# Editing a helical minibinder against a DUF4254 domain-containing protein

The site on this DUF4254 domain-containing protein from Actinomycetes posed a mixed chemical problem. Aromatic and aliphatic side chains lay among charges of both signs on a largely helical surface, so a binder had to cover nonpolar patches without stranding polar groups. All structures and effects reported here came from computational prediction, and none was measured.

Target sequence: MTSMNVPMIALQDDQLGEIDGGDTPSVVLGIPCSTAVTRACVLASNGAHTHPVLAAVASLAGQHQLRAEAHRSACDPFADDRLVAAATRLVNAADAACTVLVDRINIWAAIAITDTRTAVVHTETFGQLVSRLVAAWTQWHLLDIATALAGKTQVREALHRVSELSIGYDDLVADLHNGRRRLPRVGFMTGPVVAA

Starting binder, 85 residues: SNEEISKLKRELYDLEDEILDLLQDAAGNPASPKKVKKYQDMLIIIVELLVRLRHVEKSDDEEDIEKELEKIRKELKDIKKALRS

Folding the sequences together gives this model.
């Protein structure tokens, strides 16, 4: 397995060094905005994240990237059976890790986000939504343009998917904040500890 | 300020298309990996600007609208400058 440390999307190029939005990506008190989420995907290997959701996002981005590489290896028609089996185990391990991270985000959301009884229930869990945004970002990030296999249409579709999910995410965050929507209740990832 | 928002959307989409053409050329034969990374970084920033512009569309606070539009215009100008250098 090659290292899957995602290099930070560097704005170290002089052409981009002066892009200054003032503040760091906006993090709404309690619930991060979509820009904070997608920037956390970029910083997966470099920074400590103080917000639990953003820390989980950084780990999710890493797992999606590991999964994609392992899947490519598992699907190589010229790989021998041992390499395919090892790559398949890595895919399965990445999927399991993503499930744990989604559950962690859901636990945070259940604790941190006020449940408004009269609000309309959103259809997916908060962790599921975050994971879909991270997956879309990962798909765009890993698009192999260097081989000229991806056309302009495929790249545009990947970017638009990130944009659409970002907009939907921020709309949900706003509705959660002002009580117009609430999250579905889900089981918590608790240990098997029996208090009795 | 719906006309200004529509104008910025068109500018962002036009810039996206221009950068996508440059990205495809940079990924061709021979590939230019440094340019590929540069253009990918610019495209993610354009996505962020489009998301922020959508929020401006939905806002009722006119002072926030004008303030955010000015920020978006500045960042758009900076991307255009970086693209030409």
């Amino acid at each position: 397995m090659t290292s899957m440390n995602v290099p930070m999307i560097a704005l170290q190029d002089d052409q981009l060094g002066e892009i200054d939005g003032g503040d760091t990506p906006s993090v709404v008190l309690g619930i991060p905005c979509s820009t904070a989420v997608t920037r956390a995907c970029v910083l997966a290997s470099n920074g400590a994240h103080t917000h639990p959701v953003l820390a989980a996002v950084a780990s999710l981005a890493g797992q999606h990237q590991l999964r994609a590489e392992a899947h490519r290896s598992a699907c190589d028609p010229f790989a021998d059976d041992r390499l395919v089996a090892a790559a398949t185990r890595l895919v399965n391990a990445a999927d399991a890790a993503c499930t744990v991270l989604v559950d962690r985000i859901n636990i945070w959301a259940a604790i941190a986000i006020t449940d408004t009884r009269t609000a309309v229930v959103h259809t997916e869990t908060f962790g599921q939504l975050v994971s879909r945004l991270v997956a879309a970002w990962t798909q765009w990030h890993l698009l192999d343009i260097a081989t000229a296999l991806a056309g302009k249409t495929q790249v545009r579709e990947a970017l638009h998917r990130v944009s659409e999910l970002s907009i939907g995410y921020d709309d949900l965050v706003a509705d959660l904040h002002n009580g117009r929507r609430r999250l579905p209740r889900v089981g918590f990832m608790t240990g098997p500890v029996v208090a009795a | 300020s719906n006309e200004e928002i529509s104008k910025l959307k068109r500018e962002l989409y036009d810039l996206e298309d221009e950068i996508l053409d440059l990205l495809q050329d940079a990924a061709g034969n021979p590939a230019s990996p440094k340019k590929v990374k540069k253009y990918q970084d610019m495209l993610i920033i354009i996505v962020e600007l489009l998301v922020r512009l959508r929020h401006v569309e939905k806002s009722d606070d006119e002072e926030d609208i004008e303030k955010e539009l000015e920020k978006i215009r500045k960042e758009l100008k900076d991307i255009k400058k970086a693209l030409r250098s």

The binder initially faced the target with helices 1 and 2. Each mutant was made from, and compared with, the best design so far, called the parent.

## L50Y

L50Y increased predicted affinity relative to the parent. Binder Leu50, in helix 2, had no steady target contact, and tyrosine only grazed target His160 and Ser163. The pose shifted, bringing binder Tyr13 against target Arg156 and binder Leu43 against target Trp140. The benefit may therefore have come from repositioning. The edit was carried forward.

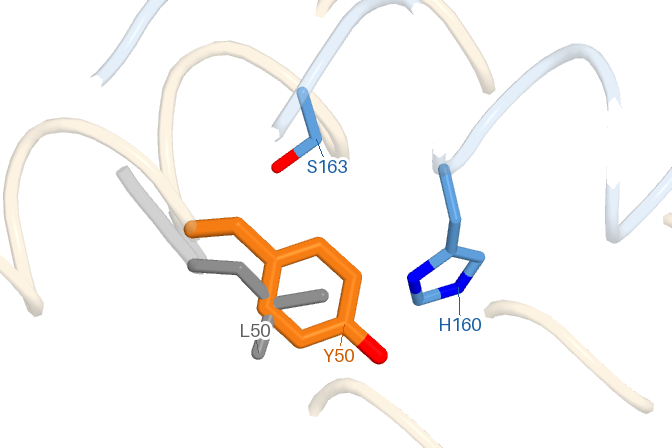
L50Y near target His160 and Ser163, with the old side chain gray, the new one orange and target residues blue. The close-ups each come from a single predicted structure, whose polar contacts are dashed; some don't hold up in repeat predictions, and the text doesn't count them.

## E16T/Q40V/H55L

The binder with E16T/Q40V/H55L was expected to bind far less avidly than the parent, and no reliable pose emerged. In helix 1, binder Glu16 had formed a salt bridge with target Arg156 and a hydrogen bond with His160. In helix 2, Gln40 had rested on target Trp140, and His55 had hydrogen-bonded to target Asp170. Losing polar partners was a plausible cause, but no single edit could be blamed.

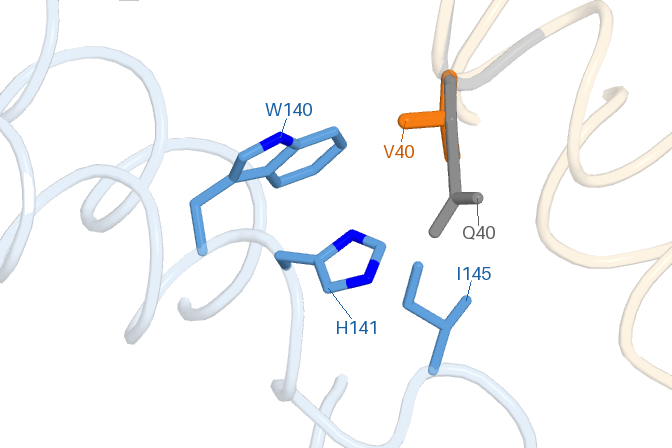
Q40V, laid onto the parent's pose, near target Trp140, His141 and Ile145.

## V51Y

Once V51Y was introduced, the modelled interaction weakened sharply. Binder Val51, in helix 2, had fitted against target Ser166 and Ile167, whereas tyrosine met Glu164 and Ile167. The pose moved, separating binder Val47 from target Val162 and binder Glu48 from target Thr35, and breaking the hydrogen bond from binder His55 to target Asp170. The ring was probably too bulky here.

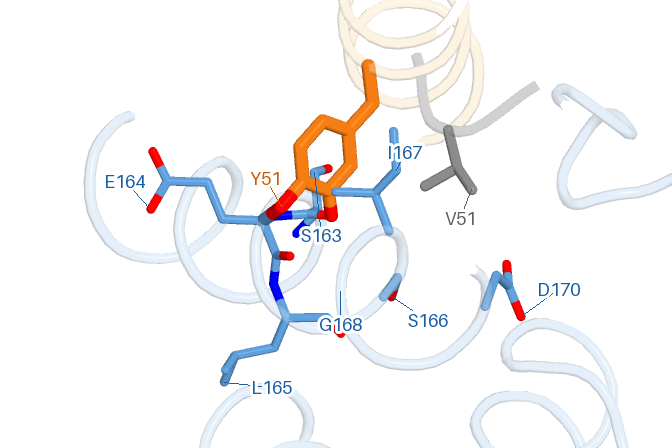
V51Y among target Ser163, Glu164, Ser166, Ile167 and Asp170.

## L20K

With L20K in place, predicted binding fell steeply, and the binder could not be placed with confidence. Leu20, in binder helix 1, had lain against target Lys152, Val155 and Arg156. Leucine suited the hydrocarbon portions of these side chains, whereas lysine probably brought an unwelcome positive charge between two others.

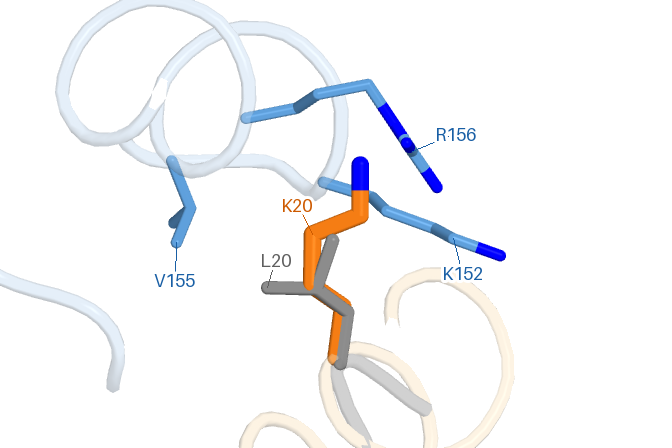
L20K, laid onto the parent's pose, beside target Lys152, Val155 and Arg156.

## I45Y

According to the structural model, I45Y decreased binding. Neither isoleucine nor tyrosine at this helix 2 position touched the target consistently. Binder Tyr13 even gained a hydrogen bond to target Arg156, so the contacts did not explain the loss.

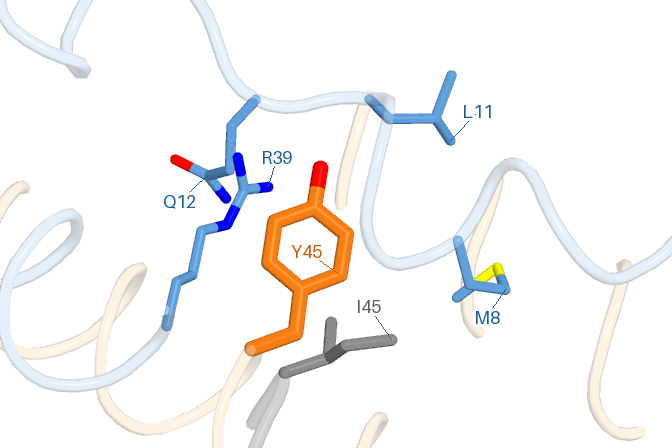
I45Y with target Met8, Leu11, Gln12 and Arg39.

## E16D

Introduced into the parent, E16D was a large setback for predicted binding. Aspartate kept the charge but only brushed target Arg156 and Leu159, losing the glutamate's salt bridge to Arg156 and hydrogen bond to His160. As the pose shifted, binder Ala27, Gln40 and Leu43 lost their packing on target Ile145, Trp140 and Leu159, respectively. A side chain shorter by one methylene apparently lacked the necessary reach.

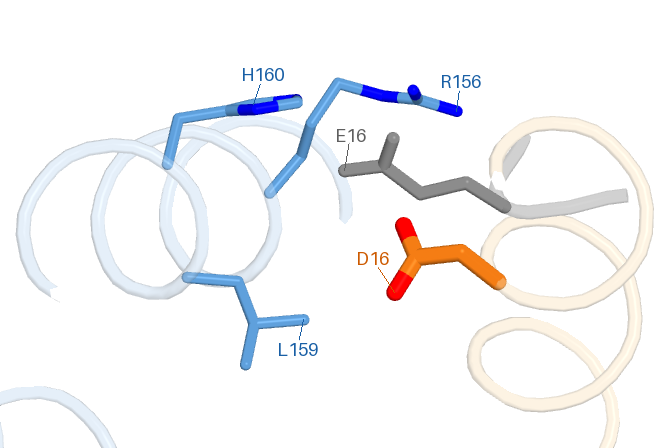
E16D beside target Arg156, Leu159 and His160.

## L43G

L43G greatly increased computed affinity over the parent. Binder Leu43, in helix 2, had packed against target Trp140 and Leu159, which glycine scarcely touched. In the new pose, binder Leu20 and Leu23 moved onto Trp140, giving up target Lys152, Val155 and Ile145, and binder Gln40 gained a backbone hydrogen bond to Trp140. Glycine usually destabilizes a helix, but here removing the side chain may have made room for a better fit around the indole. This mutant became the parent.

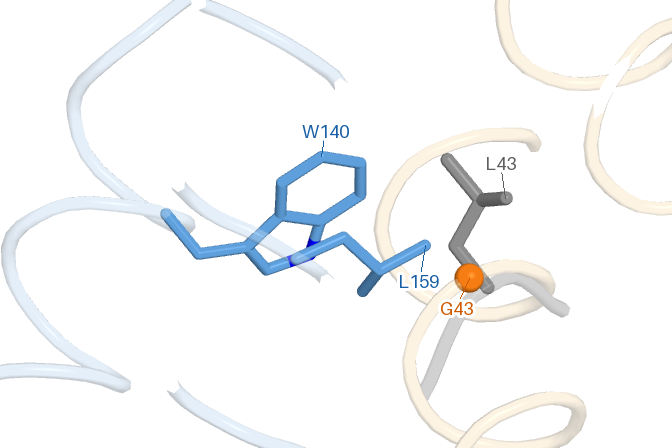
L43G next to target Trp140 and Leu159.

## S1G

The binder with S1G was predicted to bind about as avidly as the parent. Neither residue at its N-terminus engaged the target steadily. Although the pose shifted and binder Leu20 regained target Lys152, the edit was not kept.

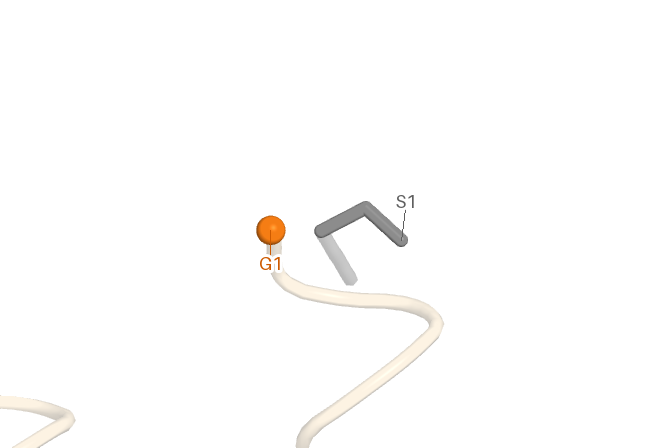
S1G, with no target residue close enough to draw.

## L23F/H55N/E68R

Once L23F/H55N/E68R was introduced, the modelled interaction persisted essentially unaltered. In binder helix 1, Phe23 exchanged the leucine's contact with target Trp140 for Leu143, Ala148 and Val155, remaining in nonpolar company. Binder His55 had only skimmed target Met1, and Asn55 skimmed Asp170 instead. Position 68, in helix 3, made no lasting contact with either charge. Helix 1 gained contacts with target Lys152 and Ile145, but without net benefit, and the parent was retained.

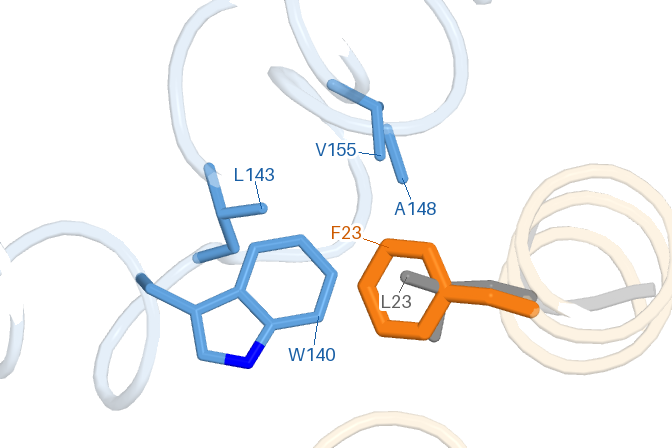
L23F among target Trp140, Leu143, Ala148 and Val155.

## K74A

With K74A in place, predicted binding stayed roughly level. This helix 3 position lay away from the target, consistent with its charge mattering little. The pose shifted and binder Leu20 again met target Lys152, but the edit was not adopted.

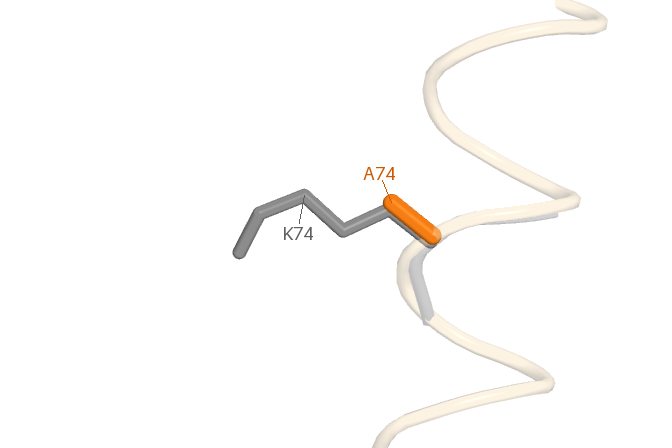
K74A, with the old binder laid onto the new pose and no target residue near enough to show.

## V47K

According to the model, V47K severely decreased binding and left no dependable pose. Binder Val47, in helix 2, had nestled against target Leu159, Val162 and Ser163. This mostly nonpolar patch probably could not accommodate a long, charged side chain.

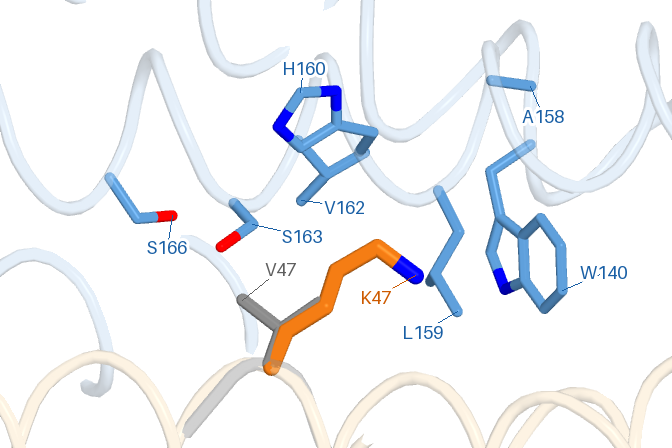
V47K, laid onto the parent's pose, near target Trp140, Leu159, Val162 and Ser163.

## Y39F/E48L/Y50L

Y39F/E48L/Y50L, all in helix 2, was a setback for predicted binding. Binder Leu48 packed on target Thr35 and Thr38, but could not reproduce the glutamate's salt bridge to Arg39. Binder positions 39 and 50 remained in glancing contact with target Trp140 and Ser163, respectively, and the pose shifted. Both the lost ion pair and the reversal of L50Y could have contributed.

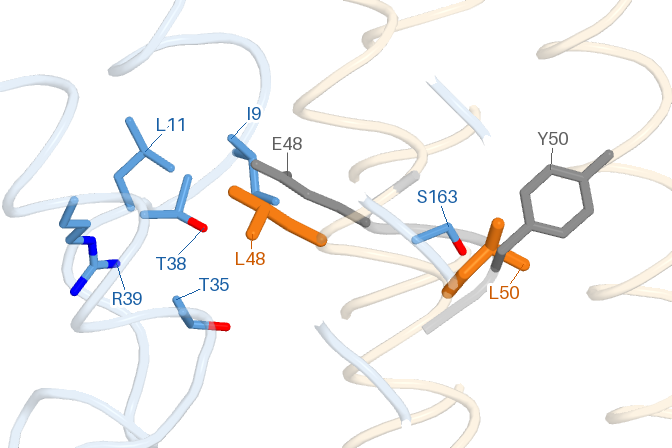
E48L and Y50L with target Thr35, Thr38, Arg39 and Ser163.

## V47E

V47E left predicted affinity far below the parent's. Glutamate still touched target Leu159 and Val162 but lost Ser163. The shifted pose added helix 1 packing on target Arg156 and Lys152, yet broke the backbone hydrogen bond from binder Gln40 to target Trp140 and the salt bridge from binder Arg54 to target Asp171. Together with V47K, this suggested that the patch disfavored longer, charged residues of either sign.

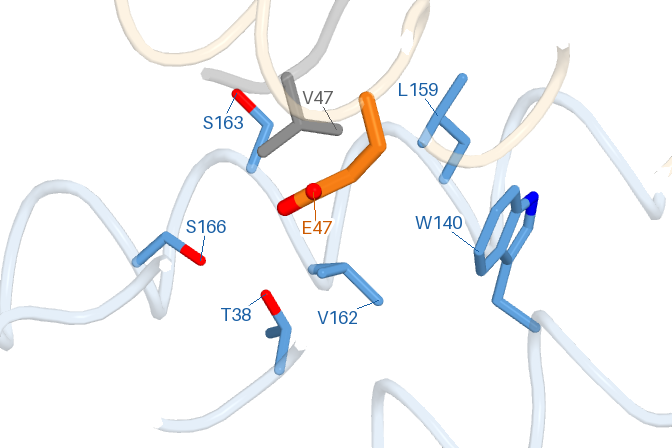
V47E near target Leu159, Val162 and Ser163.

## Q24L/Q40K/D78A

The binder with Q24L/Q40K/D78A was expected to bind more avidly than the parent. In helix 1, Leu24 traded the glutamine's hydrogen bond to the backbone of target Ala150 for packing on Ile145 and Lys152. Binder Lys40 preserved the glutamine's contacts with target Trp140 and His141, while adding packing on Trp140 and a hydrogen bond to the Leu143 backbone. Lysine's long chain and terminal amine plausibly suited this mix of rings and carbonyls.

Binder position 78, in helix 3, had no steady contact before or after. The pose shifted, settling binder Leu23 and Ala27 on target Ile145 and binder Leu20 on target Lys152. The edits could not be credited separately, and all three were carried forward.

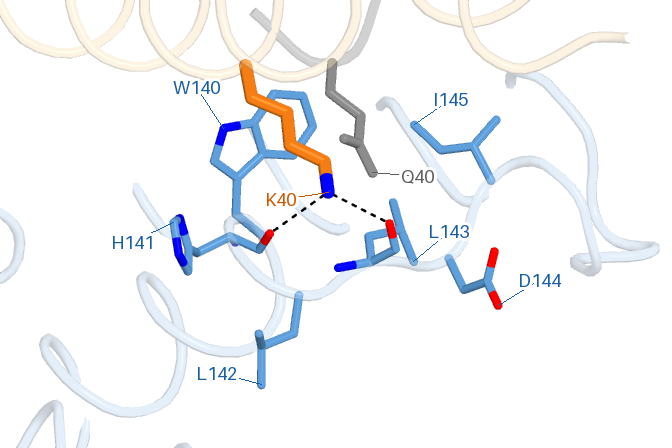
Q40K beside target Trp140, His141, Leu143 and Ile145.

## E16D/K58R/K71Y

Once E16D/K58R/K71Y was introduced, the modelled interaction weakened. Binder Asp16 again lost the bonds to target Arg156 and His160, and binder Tyr13 also left Arg156. In helix 2, Arg58 retained the lysine's salt bridge to target Asp171 but approached the like-charged Arg180. In helix 3, Tyr71 grazed target Leu11, where lysine had made no steady contact. E16D was the likeliest cause, given its earlier effect alone, though the other edits may have contributed.

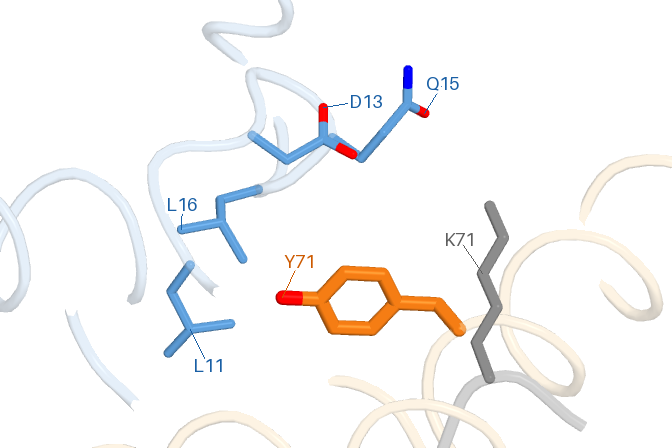
K71Y near target Leu11, Asp13, Gln15 and Leu16.

## What the predictions favored at this site

The best design carried Q24L/Q40K/L43G/L50Y/D78A. Its interface was modelled with confidence, and its predicted binding far exceeded that of the starting binder.

Final binder: SNEEISKLKRELYDLEDEILDLLLDAAGNPASPKKVKKYKDMGIIIVELYVRLRHVEKSDDEEDIEKELEKIRKELKAIKKALRS

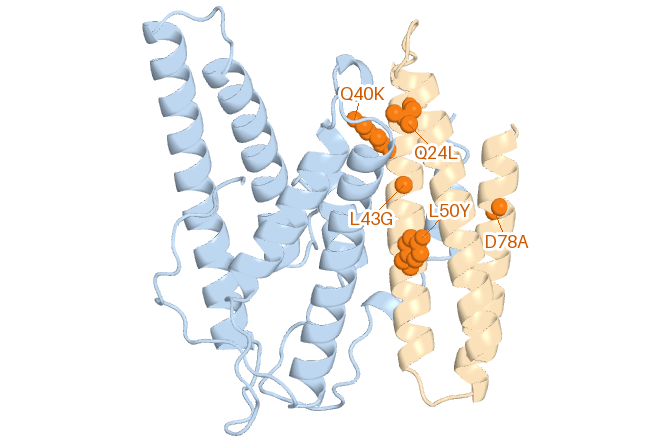
The final complex, with the target pale blue, the binder pale orange and side chains that differ from the start as orange spheres.

In helix 1, the predictions favored a full-length glutamate at binder position 16, reaching target Arg156 and His160, and leucine at 20, against the stems of target Lys152 and Arg156. Nonpolar residues at binder positions 23, 24 and 27 covered target Ile145. Binder Asp17 and Asp21 supplied further ion pairs with the basic patch, although neither was varied.

In helix 2, the predictions favored glycine over leucine at 43, beside target Trp140, compact valines at 47 and 51, and tyrosine over leucine at 50. Lysine at 40 and glutamate at 48 were supported only by combined edits. Binder Arg54, His55 and Lys58 complemented target Asp170 and Asp171.

The changes to avoid, according to the predictions, were a shorter side chain at binder position 16, positive charge at 20, either charge at 47, and tyrosine at 45 or 51.